The target is a RelE/ParE family toxin from a type II toxin-antitoxin system in Flavobacteriaceae.

Target sequence: MIVFQRNVIEEFDDLVFSLYTQDYFYSLMAAEVYVDKIIDFIKTKIVTFPSKKSPKMLQTYGSRYIFYKANKRTTWFIFFENYNQNYLITKIINNHIGDSKYLNEDI

The binder is a 70-residue minibinder.

Starting sequence: QKSRRRREQERLNKEFFDQLLEEAREASGSPDADFLSPDEKVTLIIAWFKEQGEEVSPHMVEFLEDTANQ

Co-folded model of the target and the binder:
């Protein structure tokens, strides 16, 4: 199963609101679709997408991560814990924040 | 829209929690879930993970506590 920590669920809702109020999208629906694509990527790809070990300085975000290229300018890094067939999503960040400098966008 | 996404994820989190609790109860012979407090449920699941040889991350502990109390 793929499940989301409460803080991640809240971060998705905050992201929708932020994208709309900062005029990245003309409608709240368009911002919702953008965030839903991130969630859909996680749910469909996390089992098979090559994950990487989180660097030591970011281990508190989660032990492993994957990446999702939303567009040419924005990459999302999705941190998680893996317990056999189960995945707990623990944090999301993008490439525009400083902690992303320790992360890799290549397979 | 916001409350729908949150409600759906909370439902899935509860489903996962209840599945882990059933596995933990079966392995230990513990009482029916109706007789366990939230704290007892979380303790039972953590003990079951440790018996499987799993390291239980702080993220998993927080998830179990949040879900048991939702």
């Amino acid at each position: 199963m793929i499940v989301f920590q409460r803080n991640v669920i809240e971060e998705f809702d905050d992201l929708v609101f932020s994208l709309y109020t900062q005029d990245y999208f003309y409608s709240l629906m368009a911002a919702e679709v953008y965030v839903d694509k991130i969630i859909d990527f996680i749910k469909t790809k996390i089992v098979t997408f090559p994950s990487k070990k989180s660097p030591k300085m970011l281990q508190t975000y989660g032990s492993r991560y994957i990446f999702y290229k939303a567009n040419k300018r924005t990459t999302w890094f999705i941190f998680f814990e893996n317990y056999n067939q189960n995945y707990l999503i623990t944090k999301i960040i993008n490439n525009h924040i400083g902690d992303s400098k320790y992360l890799n966008e290549d397979i | 829209q916001k409350s729908r996404r949150r409600r759906e994820q909370e439902r899935l989190n509860k489903e996962f929690f209840d599945q882990l609790l059933e596995e933990a109860r079966e392995a230990s012979g513990s009482p029916d879930a109706d007789f366990l407090s939230p704290d007892e449920k979380v303790t039972l699941i953590i003990a079951w993970f440790k018996e499987q040889g799993e390291e239980v991350s702080p993220h998993m502990v927080e998830f179990l506590e949040d879900t048991a109390n939702q």

The target's site spans a helical face, including I9, D13, E32 and D36, and a set of strands carrying M1, V3, E81, Y83, L88 and T90, with Q5 and N84 in adjoining loops. The binder's first helix runs from the helical face to M1 and V3, while its third helix and the loop before it lie over the strands.

All structures and effects on binding here are computed, not measured. Each step mutates the template, the best design so far, and is compared with it.

## Step 1: K2S+V56E

Both binder residues sit in loops: K2 rests against target D13, and V56 grazes target Y83. Together the mutations are predicted to weaken binding greatly, and neither is kept. S2 only brushes target D13 and E32, E56 finds no lasting partner, and binder S57 loses its hydrogen bonds to Y83. Disturbing that loop is a plausible cause, though the mutations are not tested separately.

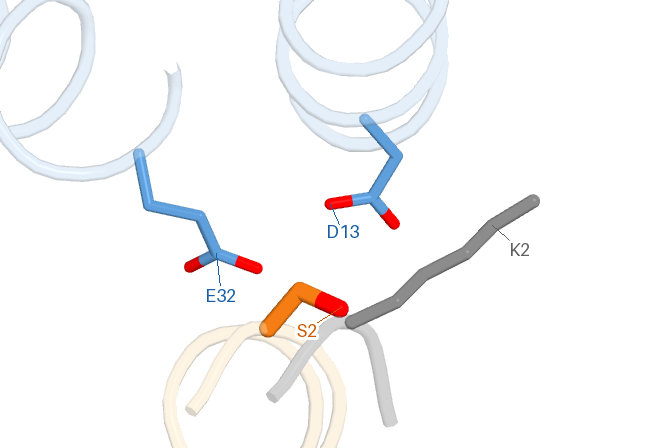
K2S near target D13 and E32, with the old side chain gray, the new one orange and target residues blue. Each close-up shows one of several predicted models, with close polar atoms joined by dashes; the description keeps to bonds found in a majority of the models.

## Step 2: Q1M

Q1, at the binder's N-terminus, makes only glancing contact with target E32. Predicted binding is essentially unchanged, so the template stays. Methionine is just as loosely engaged, suggesting that this position contributes little.

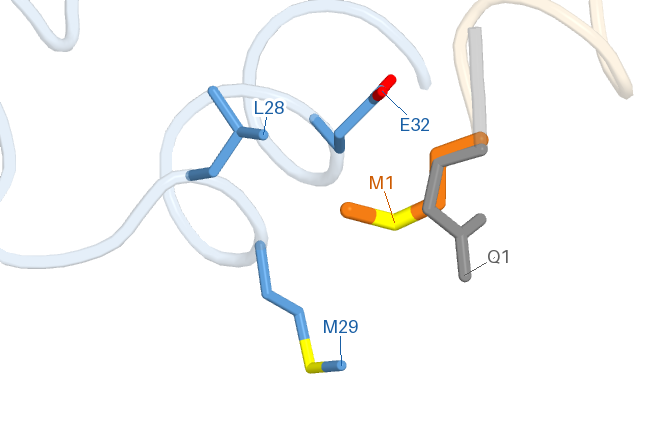
Q1M with target L28, M29 and E32.

## Step 3: E15Q

E15, in the binder's first helix, leans on target M1. Removing its charge has no clear effect on predicted binding and is not carried forward. Q15 holds the same contact, and binder L12 also settles against M1. The contact probably depends on the side chain's carbon stem, which glutamate and glutamine share.

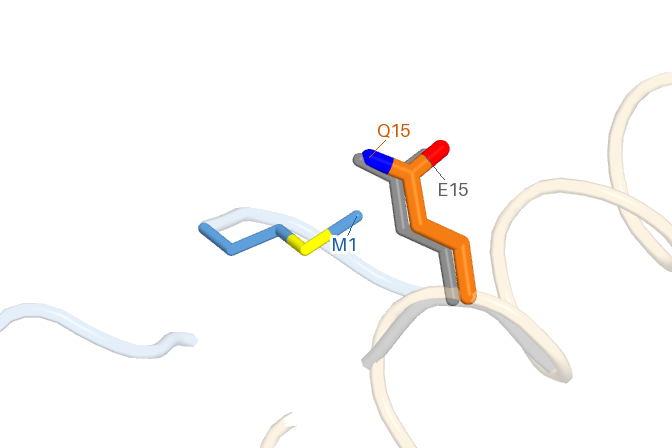
E15Q beside target M1.

## Step 4: H59K

H59, in the binder's third helix, hydrogen bonds to target Q5 and the backbone of T60, and lies against Q5 and T90. Lysine is predicted to weaken binding sharply and is dropped. K59 still touches Q5 and T90, but bonds to Q5 through its own backbone and loses the link to T60. A flexible amine seems unable to replace a rigid ring that can both donate and accept hydrogen bonds.

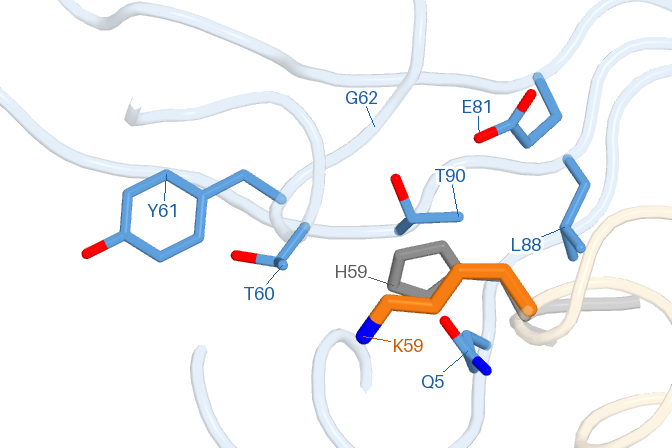
H59K among target Q5, T60, E81 and T90.

## Step 5: F63Y

Binder F63, one turn further along, nestles against target V3 and L88. The mutation brings a large predicted weakening of binding, and phenylalanine stays. Y63 keeps L88 but loses V3. The added hydroxyl is likely a poor fit for this nonpolar patch, where it gains no hydrogen bond.

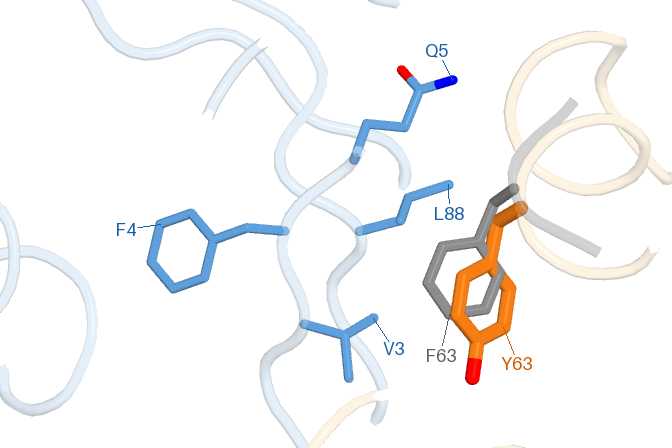
F63Y with target V3, F4, Q5 and L88.

## Step 6: K2R+Q70A

Binder K2 contacts target D13, while the C-terminal Q70 has no regular partner on the target. The pair is predicted to weaken binding and is set aside. Neither new residue holds a contact, even though arginine preserves the positive charge. Losing the D13 contact may matter, but an effect of Q70A cannot be excluded.

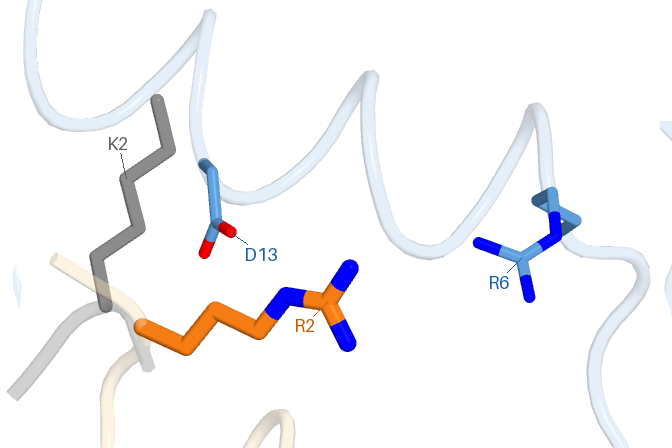
K2R near target R6 and D13.

## Step 7: F16Y

F16, in the binder's first helix, covers target M1, V3 and N86. Binding is predicted to stay about level, leaving the template as it is. Y16 covers the same residues; elsewhere, binder E8 gains a salt bridge to target K43 and binder M60 slips off target L88. This partly polar spot appears to have room for a hydroxyl.

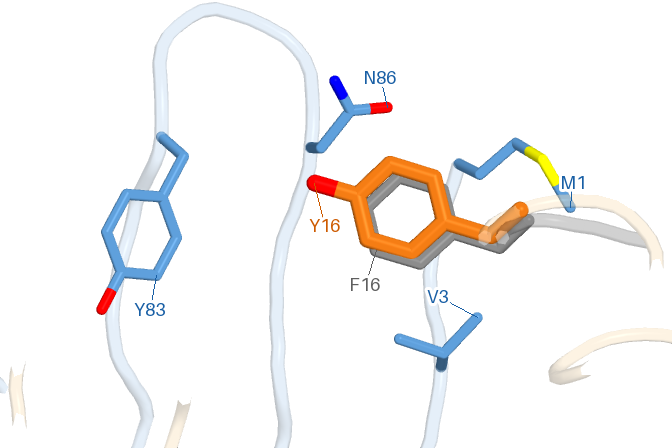
F16Y with target M1, V3, Y83 and N86.

## Step 8: L12I

Binder L12, also in the first helix, lightly touches target M1, V3 and K43. Isoleucine is predicted to strengthen binding, and this design becomes the template. I12 skims target M1, I2 and V3. Branching closer to the backbone may suit this hydrophobic strand, but such light contacts do not really explain the gain.

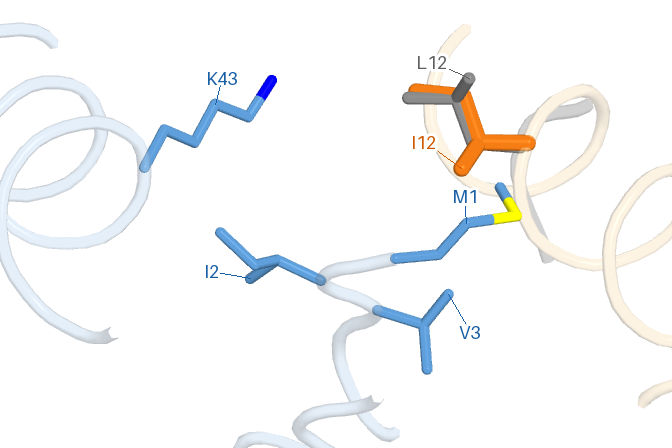
L12I with target M1, I2, V3 and K43.

## Step 9: E54S

In the current template, binder loop residue E54 just reaches target Y83 and N84. Serine makes little difference to predicted binding and is not adopted. S54 has no persistent contact with the target, which suggests that the glutamate is adding little.

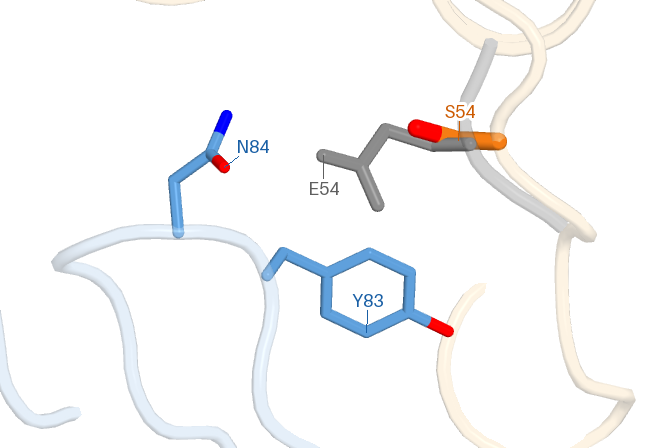
E54S near target Y83 and N84.

## Step 10: R5S+R6S

In the binder's first helix, R5 forms salt bridges with target D13, E32 and D36 and lies along I9, F12 and I39. Binder R6 touches target I9 but sits near the like charge of the target's own R6. The double mutation is predicted to leave binding much the same, and the template stands.

S5 barely reaches target D36 and I39, while binder S6 and the backbone of binder S3 hydrogen bond to target D13. Binder R4 loses a salt bridge to D36, and binder F49 leaves target Y83. The new bonds and relief of charge repulsion may offset these losses.

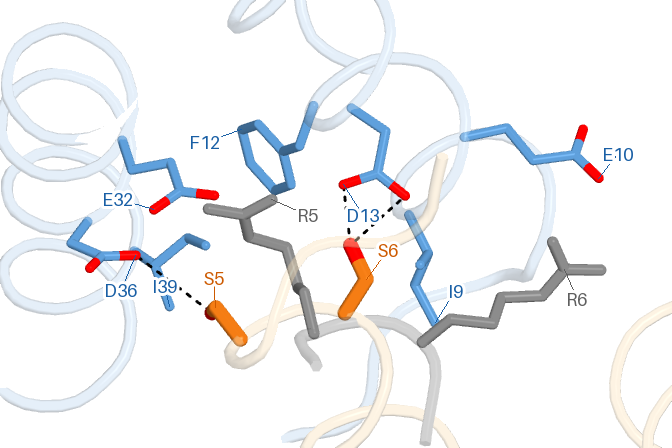
R5S and R6S with target I9, D13, E32, D36 and I39.

## Step 11: H59K

This mutation is now made with I12 in place, where binder H59 bonds to target Q5 and the T60 backbone and rests on E81 and T90. Once more it is predicted to weaken binding severely, and it is discarded. K59 keeps T90 and a backbone bond to Q5, but loses T60 and forms no salt bridge with E81. Binder R5 also parts from target F12. The repeat supports a need for histidine's particular geometry.

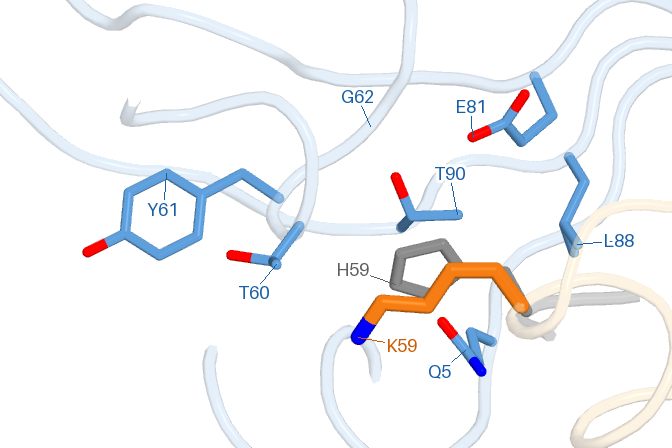
H59K with target Q5, T60, E81 and T90.

## Step 12: R5Y

Binder R5, paired with the acidic target residues D13, E32 and D36, is now mutated alone. Weaker binding is predicted, so arginine remains. Y5 gives up the salt bridges, lies against target F12, D13 and V16, and hydrogen bonds to the side chain and backbone of D13. Serine is tolerated here alongside R6S, so lost charge may not be the whole reason: the ring may fit awkwardly, or the loss may go uncompensated while binder R6 remains.

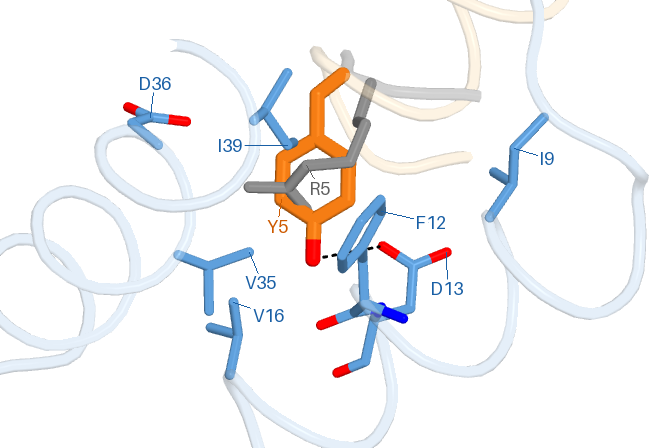
R5Y with target F12, D13, V16 and D36.

## Step 13: F63Y

Binder F63 still sits on target V3 and L88 in the I12 template. Tyrosine is again predicted to weaken binding substantially and is not retained. This time Y63 keeps both contacts, so losing V3 cannot account for both results. The cost of burying an unpaired hydroxyl would fit both.

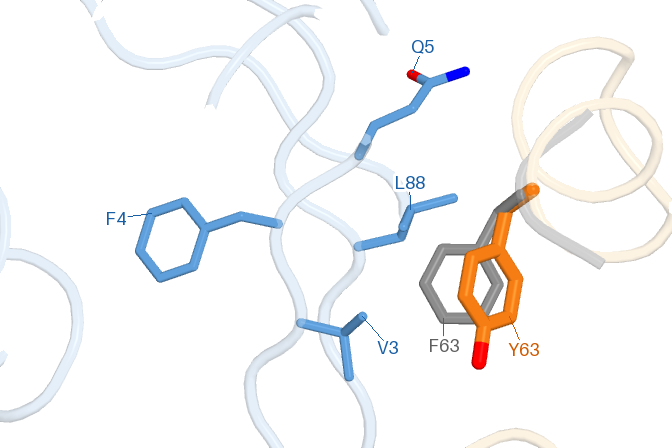
F63Y beside target V3 and L88.

## Step 14: E62F

E62, in the binder's third helix, hydrogen bonds to target Q5. The mutation is predicted to weaken binding and is left behind. F62 lies against Q5 without bonding to it, and binder M60 loses touch with target L88. A bulky nonpolar ring probably suits this polar neighbor poorly and may shift the helix.

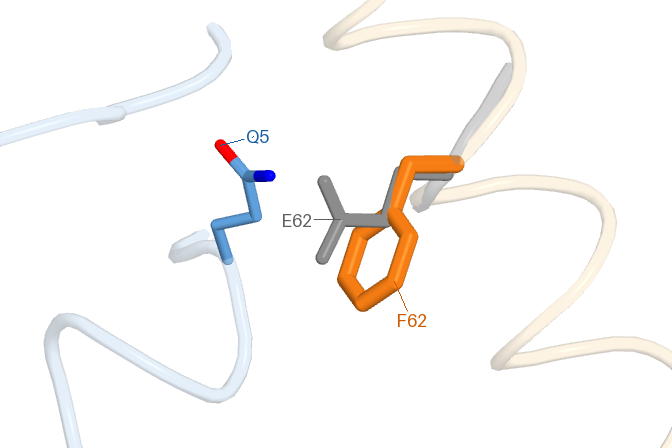
E62F beside target Q5.

## Step 15: F16L+E54H

Binder F16 covers target M1, V3 and N86, and binder E54 is only loosely in touch with target Y83 and N84. The combination is predicted to strengthen binding, and both mutations enter the template.

L16 keeps the contacts of phenylalanine. H54 settles against Y83 and hydrogen bonds to N84, as binder Q52 now does too, while binder E62 loses its bond to target Q5. Histidine can offer a flat face to the tyrosine and a polar edge to the asparagine, which may explain the gain, but its share cannot be separated from that of F16L.

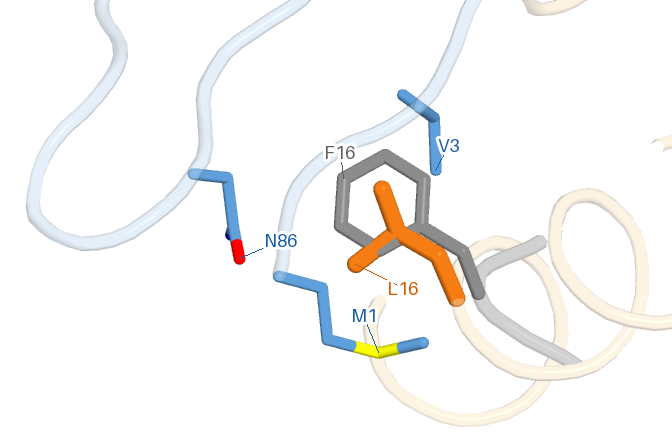
F16L with target M1, V3 and N86.

## Step 16: R6Q+Q9S

In the first helix, binder R6 lies close to the positively charged target R6, and binder Q9 contacts target F4 and I9. Stronger binding is predicted for the pair, which becomes the new template.

Q6 and S9 both rest against target I9. Further away, binder S57 turns its contact with target E81 into a hydrogen bond, and binder H59 meets E81 while losing a backbone bond to target Q5. Removing the repulsion is a likely contributor, and the smaller serine may help the helix settle, but neither mutation is tested alone.

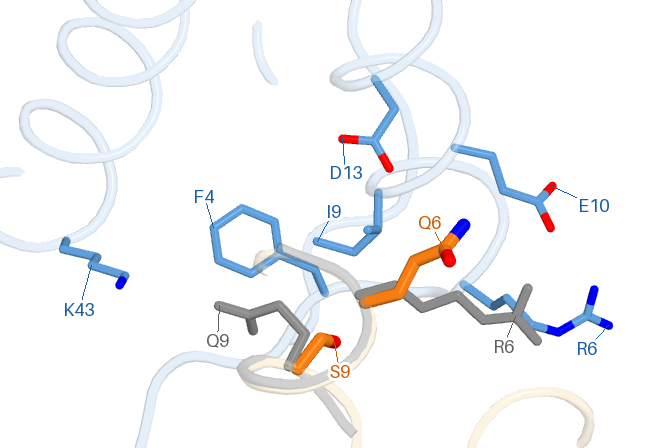
R6Q and Q9S with target F4, R6, I9 and D13.

## Step 17: Q6K+F49L

Binder Q6 touches target I9, and F49, in the binder's second helix, lies against target Y83. Predicted binding hardly moves, and the template is retained. K6 keeps the I9 contact, L49 only grazes Y83, and binder N13 gains a hydrogen bond to the backbone of target F4. A positive charge at position 6 thus seems tolerable, at least in this combination.

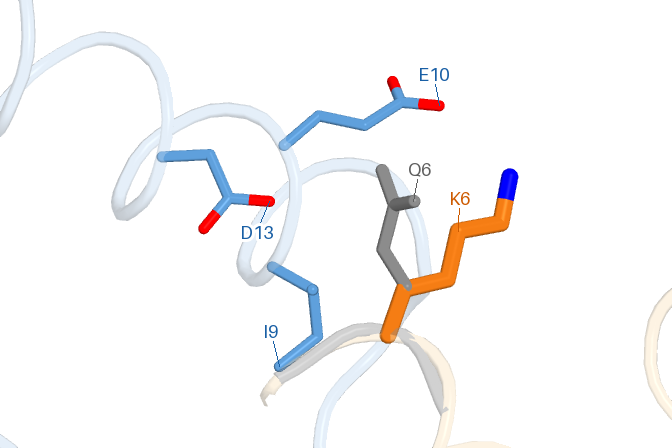
Q6K with target I9, E10 and D13.

## The final design

The best design comes from step 16 and carries R6Q+Q9S+L12I+F16L+E54H. It is predicted to bind much more strongly than the starting design, with a confidently modelled interface.

Final sequence: QKSRRQRESERINKELFDQLLEEAREASGSPDADFLSPDEKVTLIIAWFKEQGHEVSPHMVEFLEDTANQ

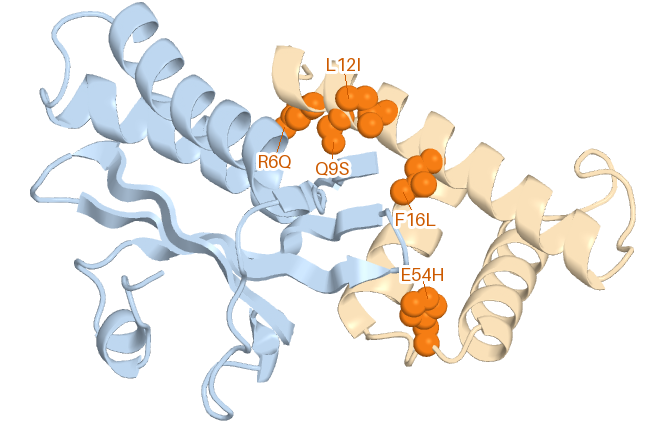
The final complex, with the target pale blue, the binder pale orange and side chains that differ from the start as orange spheres.

## What this target wants

The predictions most clearly favor keeping two residues in the binder's third helix: histidine at 59, bonding to target Q5 and the T60 backbone, and phenylalanine at 63, on target V3 and L88. Binder M60 and D66 flank them, meeting target Y83 and L88, and target R6, respectively, though neither is varied.

In the preceding loop, the favored designs keep binder V56 and preserve the hydrogen bonds from S57 to target Y83 and E81. Histidine at 54, introduced together with leucine at 16, engages target Y83 and N84.

In the first helix, the predictions favor isoleucine at 12 and accept leucine or an aromatic ring at 16, by target M1 and V3. They also favor glutamine at 6 paired with serine at 9, against target I9. Binder R4 and R5 complement the target's acidic patch of D13, E32 and D36, although R5 can give way to serine when binder R6 does too.

The changes to avoid, on these predictions, are above all H59K, F63Y and K2S+V56E, followed by R5Y, E62F and K2R+Q70A.